The target was the HicA toxin of a toxin-antitoxin system from Thermococcus.

Target sequence: MPMKRDHLVSTLTSKGFQKVTNRDHDWFFFVDPHTGEVYTQIRTKLSRGKKYKTLSDDLLQKIRRQLKFENKKQFTDYIKCTYTHVDHYNSLKQRGLI

Starting nanobody (VHH), numbered sequentially along the chain: QVQLVESGGGLAKPGGSLRLSCVATGTIVRDNVLGWYRQAPGKDRELVAEIDLDGEREYADSVKGRFTISRDDAKNAVYLQMSDLKSEDTAVYYCNILEFVYRGGRLVLDDYWGQGTRVTVSS

Predicted starting complex, target first:
């Protein structure tokens, strides 16, 4: 299920990730929905440039794993806004990842 | 104050090896994104190698299979092992730390560079 890079960036920044940009990459770090604490261990990075305007299924699976979504369905639900920032926080806490 | 001190540059013959070192003070290398960049005369500075907080390494296509980035958390250092050197590798090499600093409820970015170490590869 390929998707547009801009769609993923918009979803992440609106739903619990802080974007931090350097010369080569946009970095995304998970933010605690209750305290605003940044969990740098829950993160991904995206390369910039024309060849990255569409994200392949393989890259999306890498991103899903790095952000610690449990499976494709959970990540898809997050993108569709039926799995929330707080839901992900609870999942990460229950699993001891934060 | 963050300081980065590079060493290990010098003259090499084609096919040779060099090991660049960068020792950091005023920050913790384990917590940050570490990189080596290079700048040849008349060219823009370019990424050579990067190691992120997860230990994920990224390399420029021109150096893949020949260069290895690594870090030593105990020595607070980052290294670039360069092998099978080519004349195209001639450049000033810069150590880079991308420091994530938590400030006022936001993560902000501080970017630090070493002074550079020259690598010359000539026959």

All structures and binding effects described here were computed with a model, and none was measured.

The first step, Y102F in the binder's CDR3, was predicted to boost binding. Both rings lay against target V38, so the contact itself was unchanged. Removing the hydroxyl may have suited this nonpolar neighbor, although the contacts showed no clear cause. The variant became the template, the design on which further mutations were made.

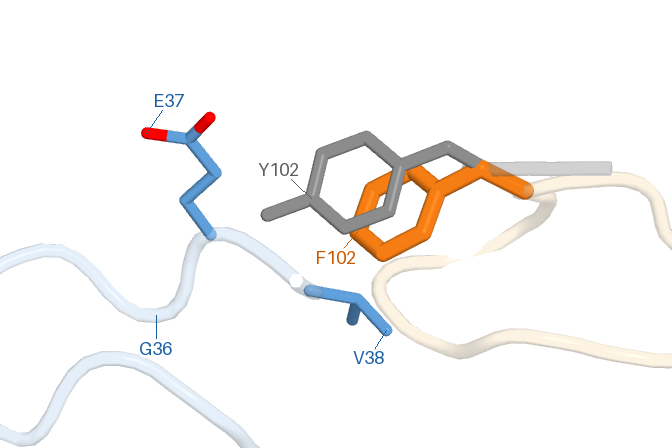
Y102F beside target G36, E37 and V38, with the old side chain in gray, the new one in orange and target residues in blue. The close-ups each come from a single predicted structure, whose polar contacts are dashed; the text counts only contacts that most of the models share.

With V33I/E56D, in CDR1 and CDR2 respectively, predicted affinity rose. I33 touched target W27, as valine had. E56 had formed a salt bridge with target K62 and a hydrogen bond with Q66, whereas the shorter D56 paired with target K45. Binder D54 also gained contacts with K45 and W27, while binder E58 lost its bonds to K45 and H25 and came close to the like-charged target D24. Gathering aspartates around K45 may have helped, but this step could not separate the two mutations. Both were carried forward.

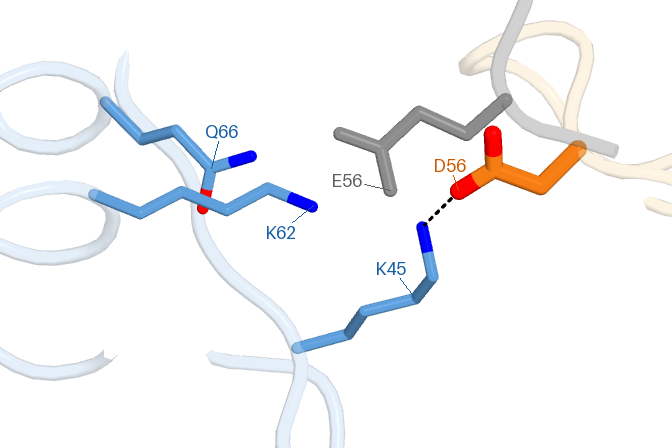
E56D with target K45, K62 and Q66.

D52I/L98Q was predicted to weaken binding greatly. In CDR2, I52 still touched target W27 but replaced a salt bridge to K45 with simple packing, and nearby binder D54 lost its bridge to target R43. In CDR3, L98 had only grazed target N22, and Q98 leaned against R23 instead. Placing a hydrocarbon beside the lysine's charge was a plausible cause, though neither mutation was tested alone. The template was retained.

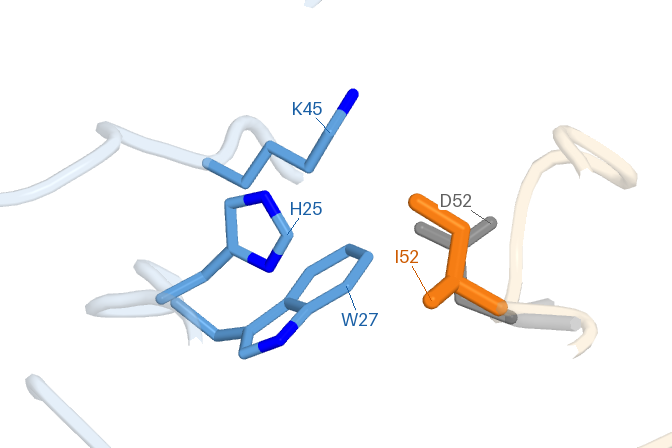
D52I with target H25, W27 and K45.

The CDR3 pair F102H/G105L left predicted affinity about the same. Histidine preserved the ring contact with target V38. G105 had made no consistent contact, and L105 added a hydrogen bond to target Q18 through its backbone. Either both mutations were tolerated or their effects offset each other, and neither was adopted.

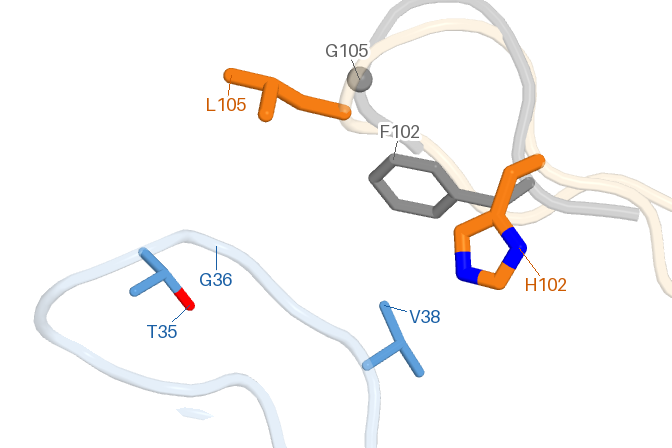
F102H/G105L with target T35, G36 and V38.

The modelled interface deteriorated with I33L/F100L. L33 maintained the contact with target W27. In CDR3, however, F100 had spanned target V20, W27 and F29, and L100 reached only F29. These target residues form a hydrophobic patch on the strands, which a broad aromatic ring probably covered better than leucine could. Binder D54 also lost its salt bridge to target K45. A contribution from I33L could not be excluded, and the pair was discarded.

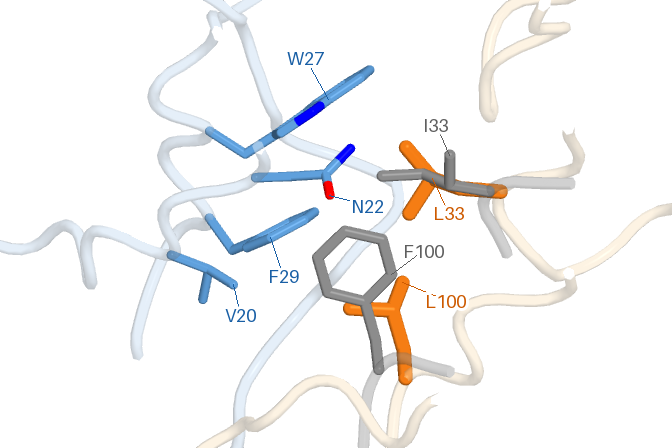
F100L and I33L with target V20, N22, W27 and F29.

L98E was predicted to strengthen binding. Where leucine had scarcely met target N22, glutamate rested against it, hydrogen-bonded to it and formed a salt bridge with target R23. Y37, in the binder's framework, also gained a hydrogen bond to R23. A carboxylate can both accept a hydrogen bond from asparagine and balance the charge of arginine, which likely explained its fit to this polar loop. The variant became the new template.

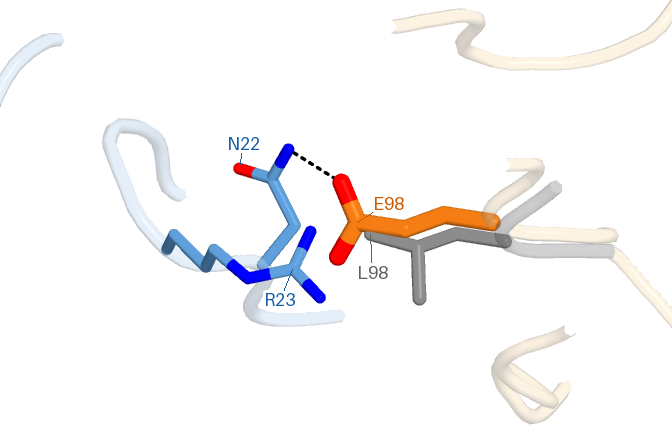
L98E with target N22 and R23.

Predicted affinity fell sharply with L53Y/F100M. In CDR2, Y53 retained leucine's contacts with target W27 and R43 and added a hydrogen bond to the R43 backbone. M100 touched target F29 and T40 but no longer V20 or W27. The binder shifted on the target, with binder E50 and E58 gaining salt bridges to K45 as D54 lost its own. Poorer coverage of the hydrophobic patch would agree with the earlier F100L variant, although the bulkier tyrosine might also have displaced the binder. The template stayed as it was.

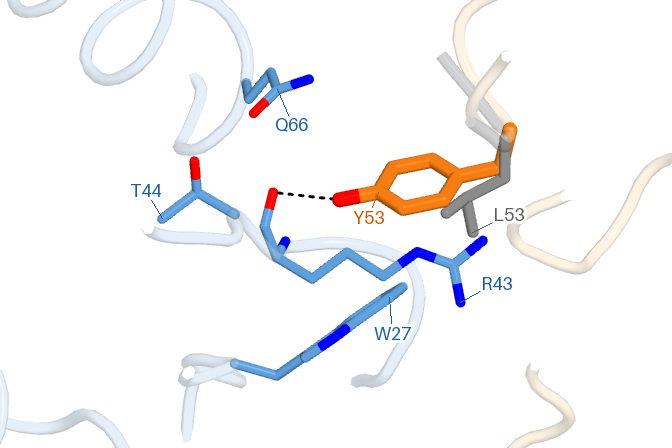
L53Y with target W27, R43, T44 and Q66, the old binder being laid onto the new pose.

D52G/L107F was predicted to diminish binding severely. The model could not place this variant reliably, so its contacts could not be read. In the template, D52 had lain against target W27 and paired with K45, while L107 in CDR3 had touched target V20 and F29 and made a backbone hydrogen bond to Q18. Glycine removed the charged side chain, and phenylalanine may have crowded the space that leucine filled. Either could have been responsible, and both were dropped.

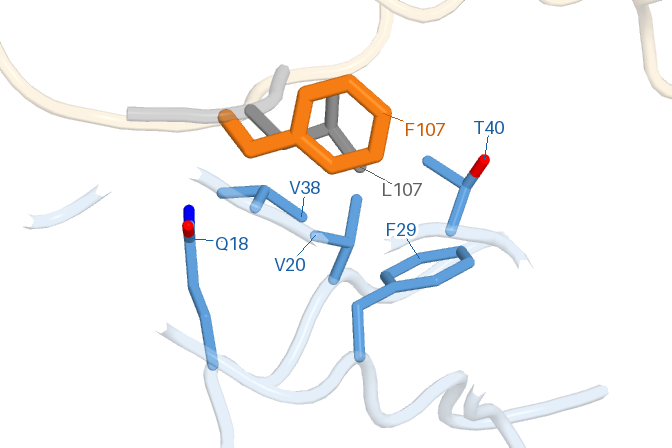
L107F with target Q18, V20, F29, V38 and T40.

D31L, in CDR1, made little difference to the modelled interface. The aspartate had no stable partner, whereas leucine reached target T40, and binder W113 gained a contact with target R23. Meanwhile binder I33, D54 and L109 lost contacts with target N22, K45 and V20, respectively. The gains and losses appeared to balance, and the template kept D31.

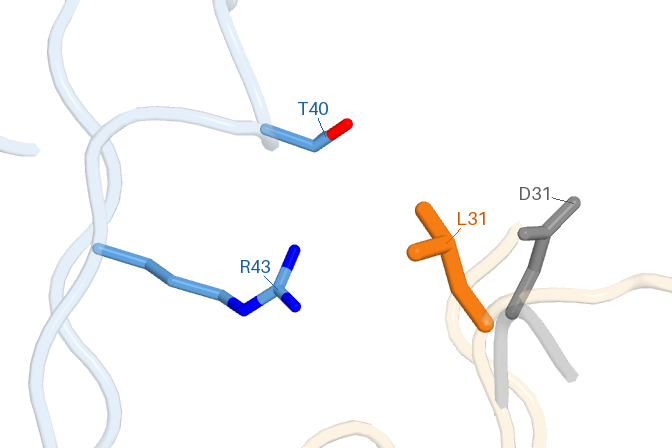
D31L with target T40 and R43.

The CDR3 mutation R103V was predicted to weaken binding. Neither arginine nor valine made a lasting contact with the target, so the contacts did not explain the result. An indirect effect on the shape of the loop, which also carries F100 and L107, was possible. R103 was retained.

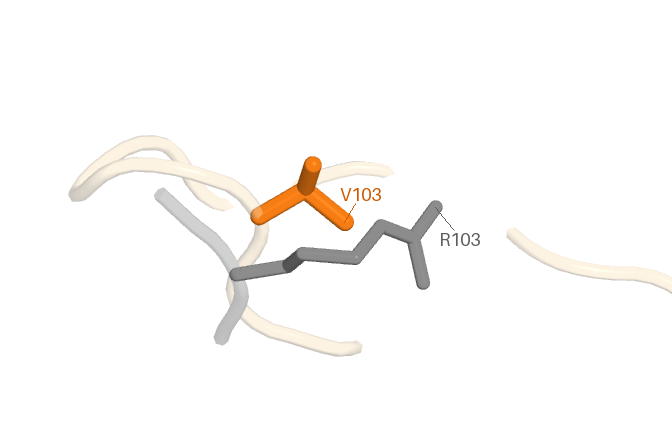
R103V, with no target residue close enough to be drawn.

With E98W, predicted affinity fell. Tryptophan still lay against target N22, but the hydrogen bond to that residue and the salt bridge to R23 were gone, as was the bond between binder Y37 and R23. New polar contacts from binder E50, D56 and E58 did not compensate. The result suggested that this position depended on charge and hydrogen bonding more than on bulk, and glutamate stayed in the template.

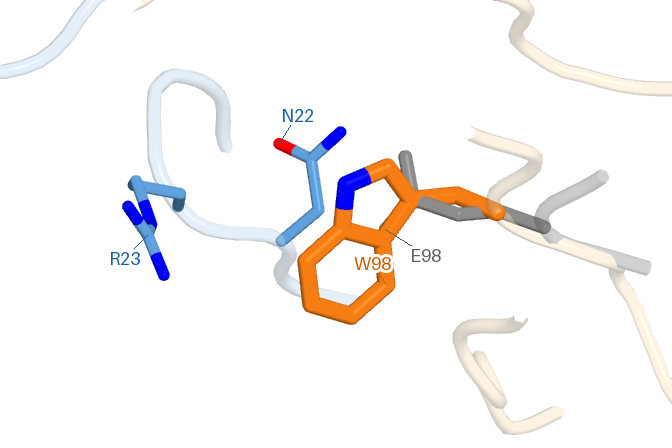
E98W with target N22 and R23.

The reversion I33V left predicted binding essentially unchanged. Valine kept the contact with target W27 and gave up the one that isoleucine had by then acquired with N22. The contacts of binder Y37 with target R23 and binder L109 with target V20 also lapsed. The extra methyl group thus seemed to matter little in this background, pointing to E56D as the likelier source of the earlier joint gain. The template kept I33.

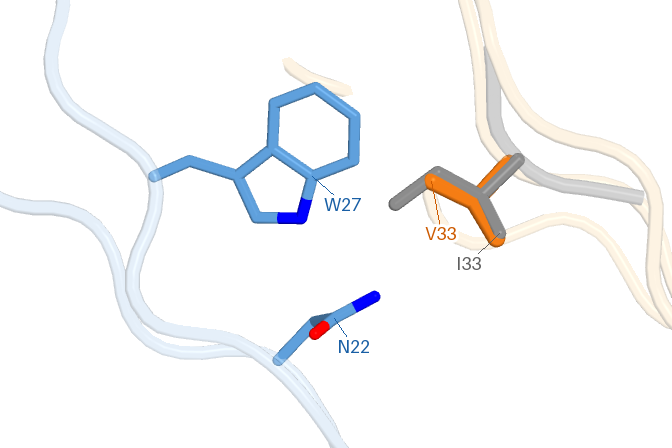
I33V with target N22 and W27.

L53M/E98K was predicted to diminish binding. M53 preserved the contacts with target W27 and R43 and extended to F29. K98 touched target N22 without hydrogen-bonding to it and could not form a salt bridge with the likewise positive R23, which paired with binder E58 instead. Loss of the carboxylate was the more plausible cause, given the E98W result, although L53M was not tested alone. Neither mutation was kept.

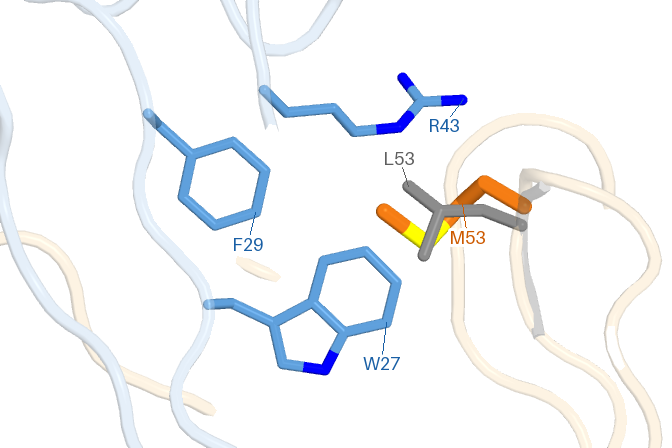
L53M with target W27, F29 and R43.

The modelled interface deteriorated markedly with L109Y in CDR3. Leucine had rested against target V20 and N22. Tyrosine kept N22 and added a hydrogen bond to target R23 but left V20, and binder I33 lost its contact with N22. The larger, more polar ring probably fitted poorly at the edge of the hydrophobic patch. Loss of the V20 contact alone was an incomplete explanation, since D31L and I33V had also lost it with little effect. L109 was retained.

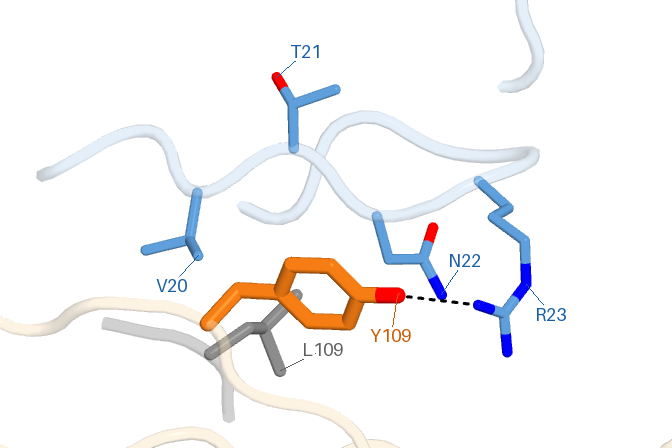
L109Y with target V20, T21, N22 and R23.

Predicted affinity held steady with D54N in CDR2. Aspartate had formed salt bridges with target R43 and K45, while asparagine hydrogen-bonded to R43 and touched W27. A neutral polar group apparently sufficed here, perhaps because binder D52 and D56 still offered negative charge to K45. The mutation was not adopted.

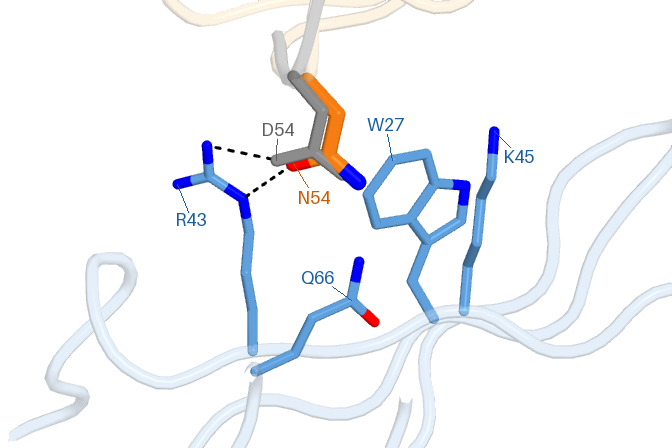
D54N with target W27, R43, K45 and Q66.

E98Y/F100Q was predicted to weaken binding drastically, and the model found no dependable arrangement for the complex. The pair removed both the carboxylate that had engaged target N22 and R23 and the ring that had covered target V20, W27 and F29. A polar glutamine would be expected to suit that hydrophobic patch poorly, but the loss could not be divided between the mutations. The template was unchanged.

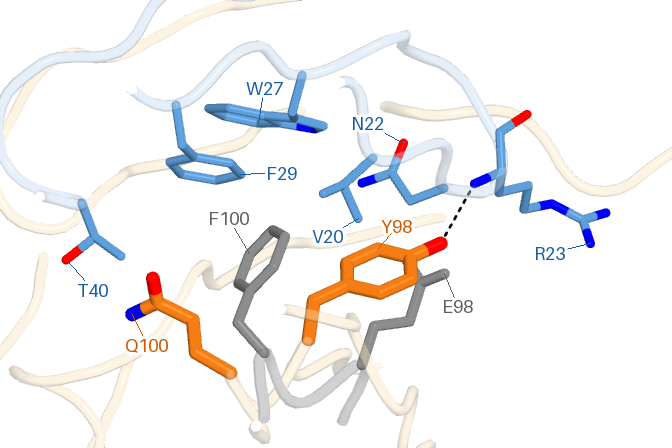
E98Y/F100Q with target V20, N22, R23, W27, F29 and T40.

F100V caused a steep fall in predicted affinity, again leaving the binder's placement uncertain. Valine is hydrophobic but probably too short to span target V20, W27 and F29 as phenylalanine had. This single mutation isolated the importance of position 100 and agreed with the paired variants carrying leucine, methionine or glutamine there. It was not carried forward.

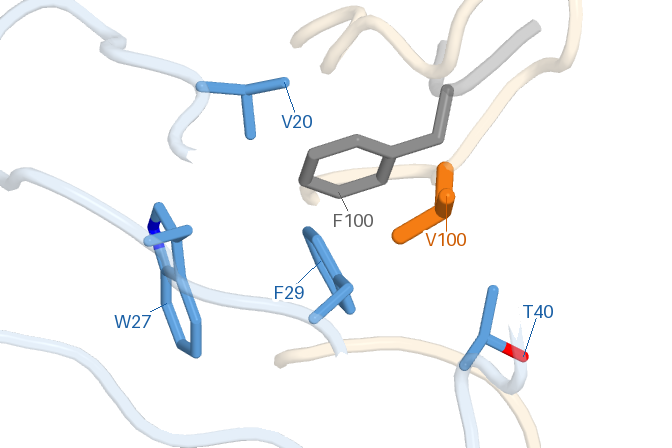
F100V with target V20, W27, F29 and T40.

The best design overall was the template established by L98E, carrying V33I/E56D/L98E/Y102F. Its predicted binding was far stronger than that of the starting nanobody, and its interface was modelled with moderate confidence.

Final sequence: QVQLVESGGGLAKPGGSLRLSCVATGTIVRDNILGWYRQAPGKDRELVAEIDLDGDREYADSVKGRFTISRDDAKNAVYLQMSDLKSEDTAVYYCNIEEFVFRGGRLVLDDYWGQGTRVTVSS

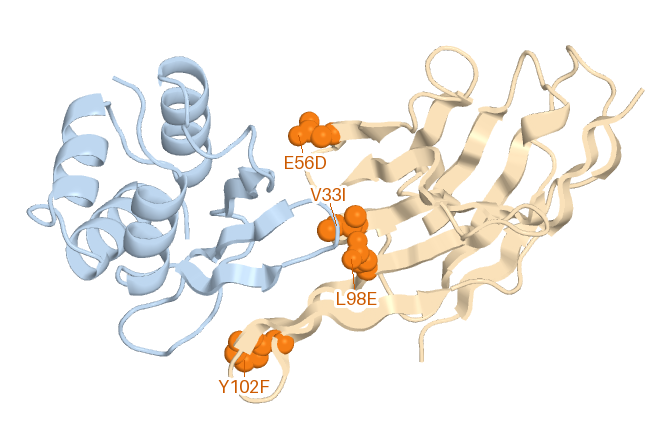
The whole final complex, with the target in pale blue, the binder in pale orange and side chains that differ from the start as orange spheres.

Taken together, the predictions favored a binder that covers the target's hydrophobic patch and supplies acidic partners to the basic residues on either side. The patch of V20, W27 and F29 was best served by phenylalanine at binder position 100, supported by leucines at 107 and 109. The target's N22–R23 loop favored glutamate at binder position 98. Target K45 and R43 were met by the CDR2 aspartates at 52, 54 and 56. Asparagine was tolerated at 54, whereas both variants lacking D52 fared much worse, though each carried a second mutation. Valine or isoleucine served at binder position 33 against target W27, and phenylalanine was preferred to tyrosine at 102 against target V38.

The predictions argued against smaller or nonaromatic side chains at binder position 100, bulky aromatic or positive ones at 98, tyrosine at 109 and valine in place of R103. Additional contacts at the margins, such as those from leucine at 31 or 105, brought no evident gain. Binder E50 and E58 remained near the like-charged target D24, and whether relieving that would improve predicted binding was not tested.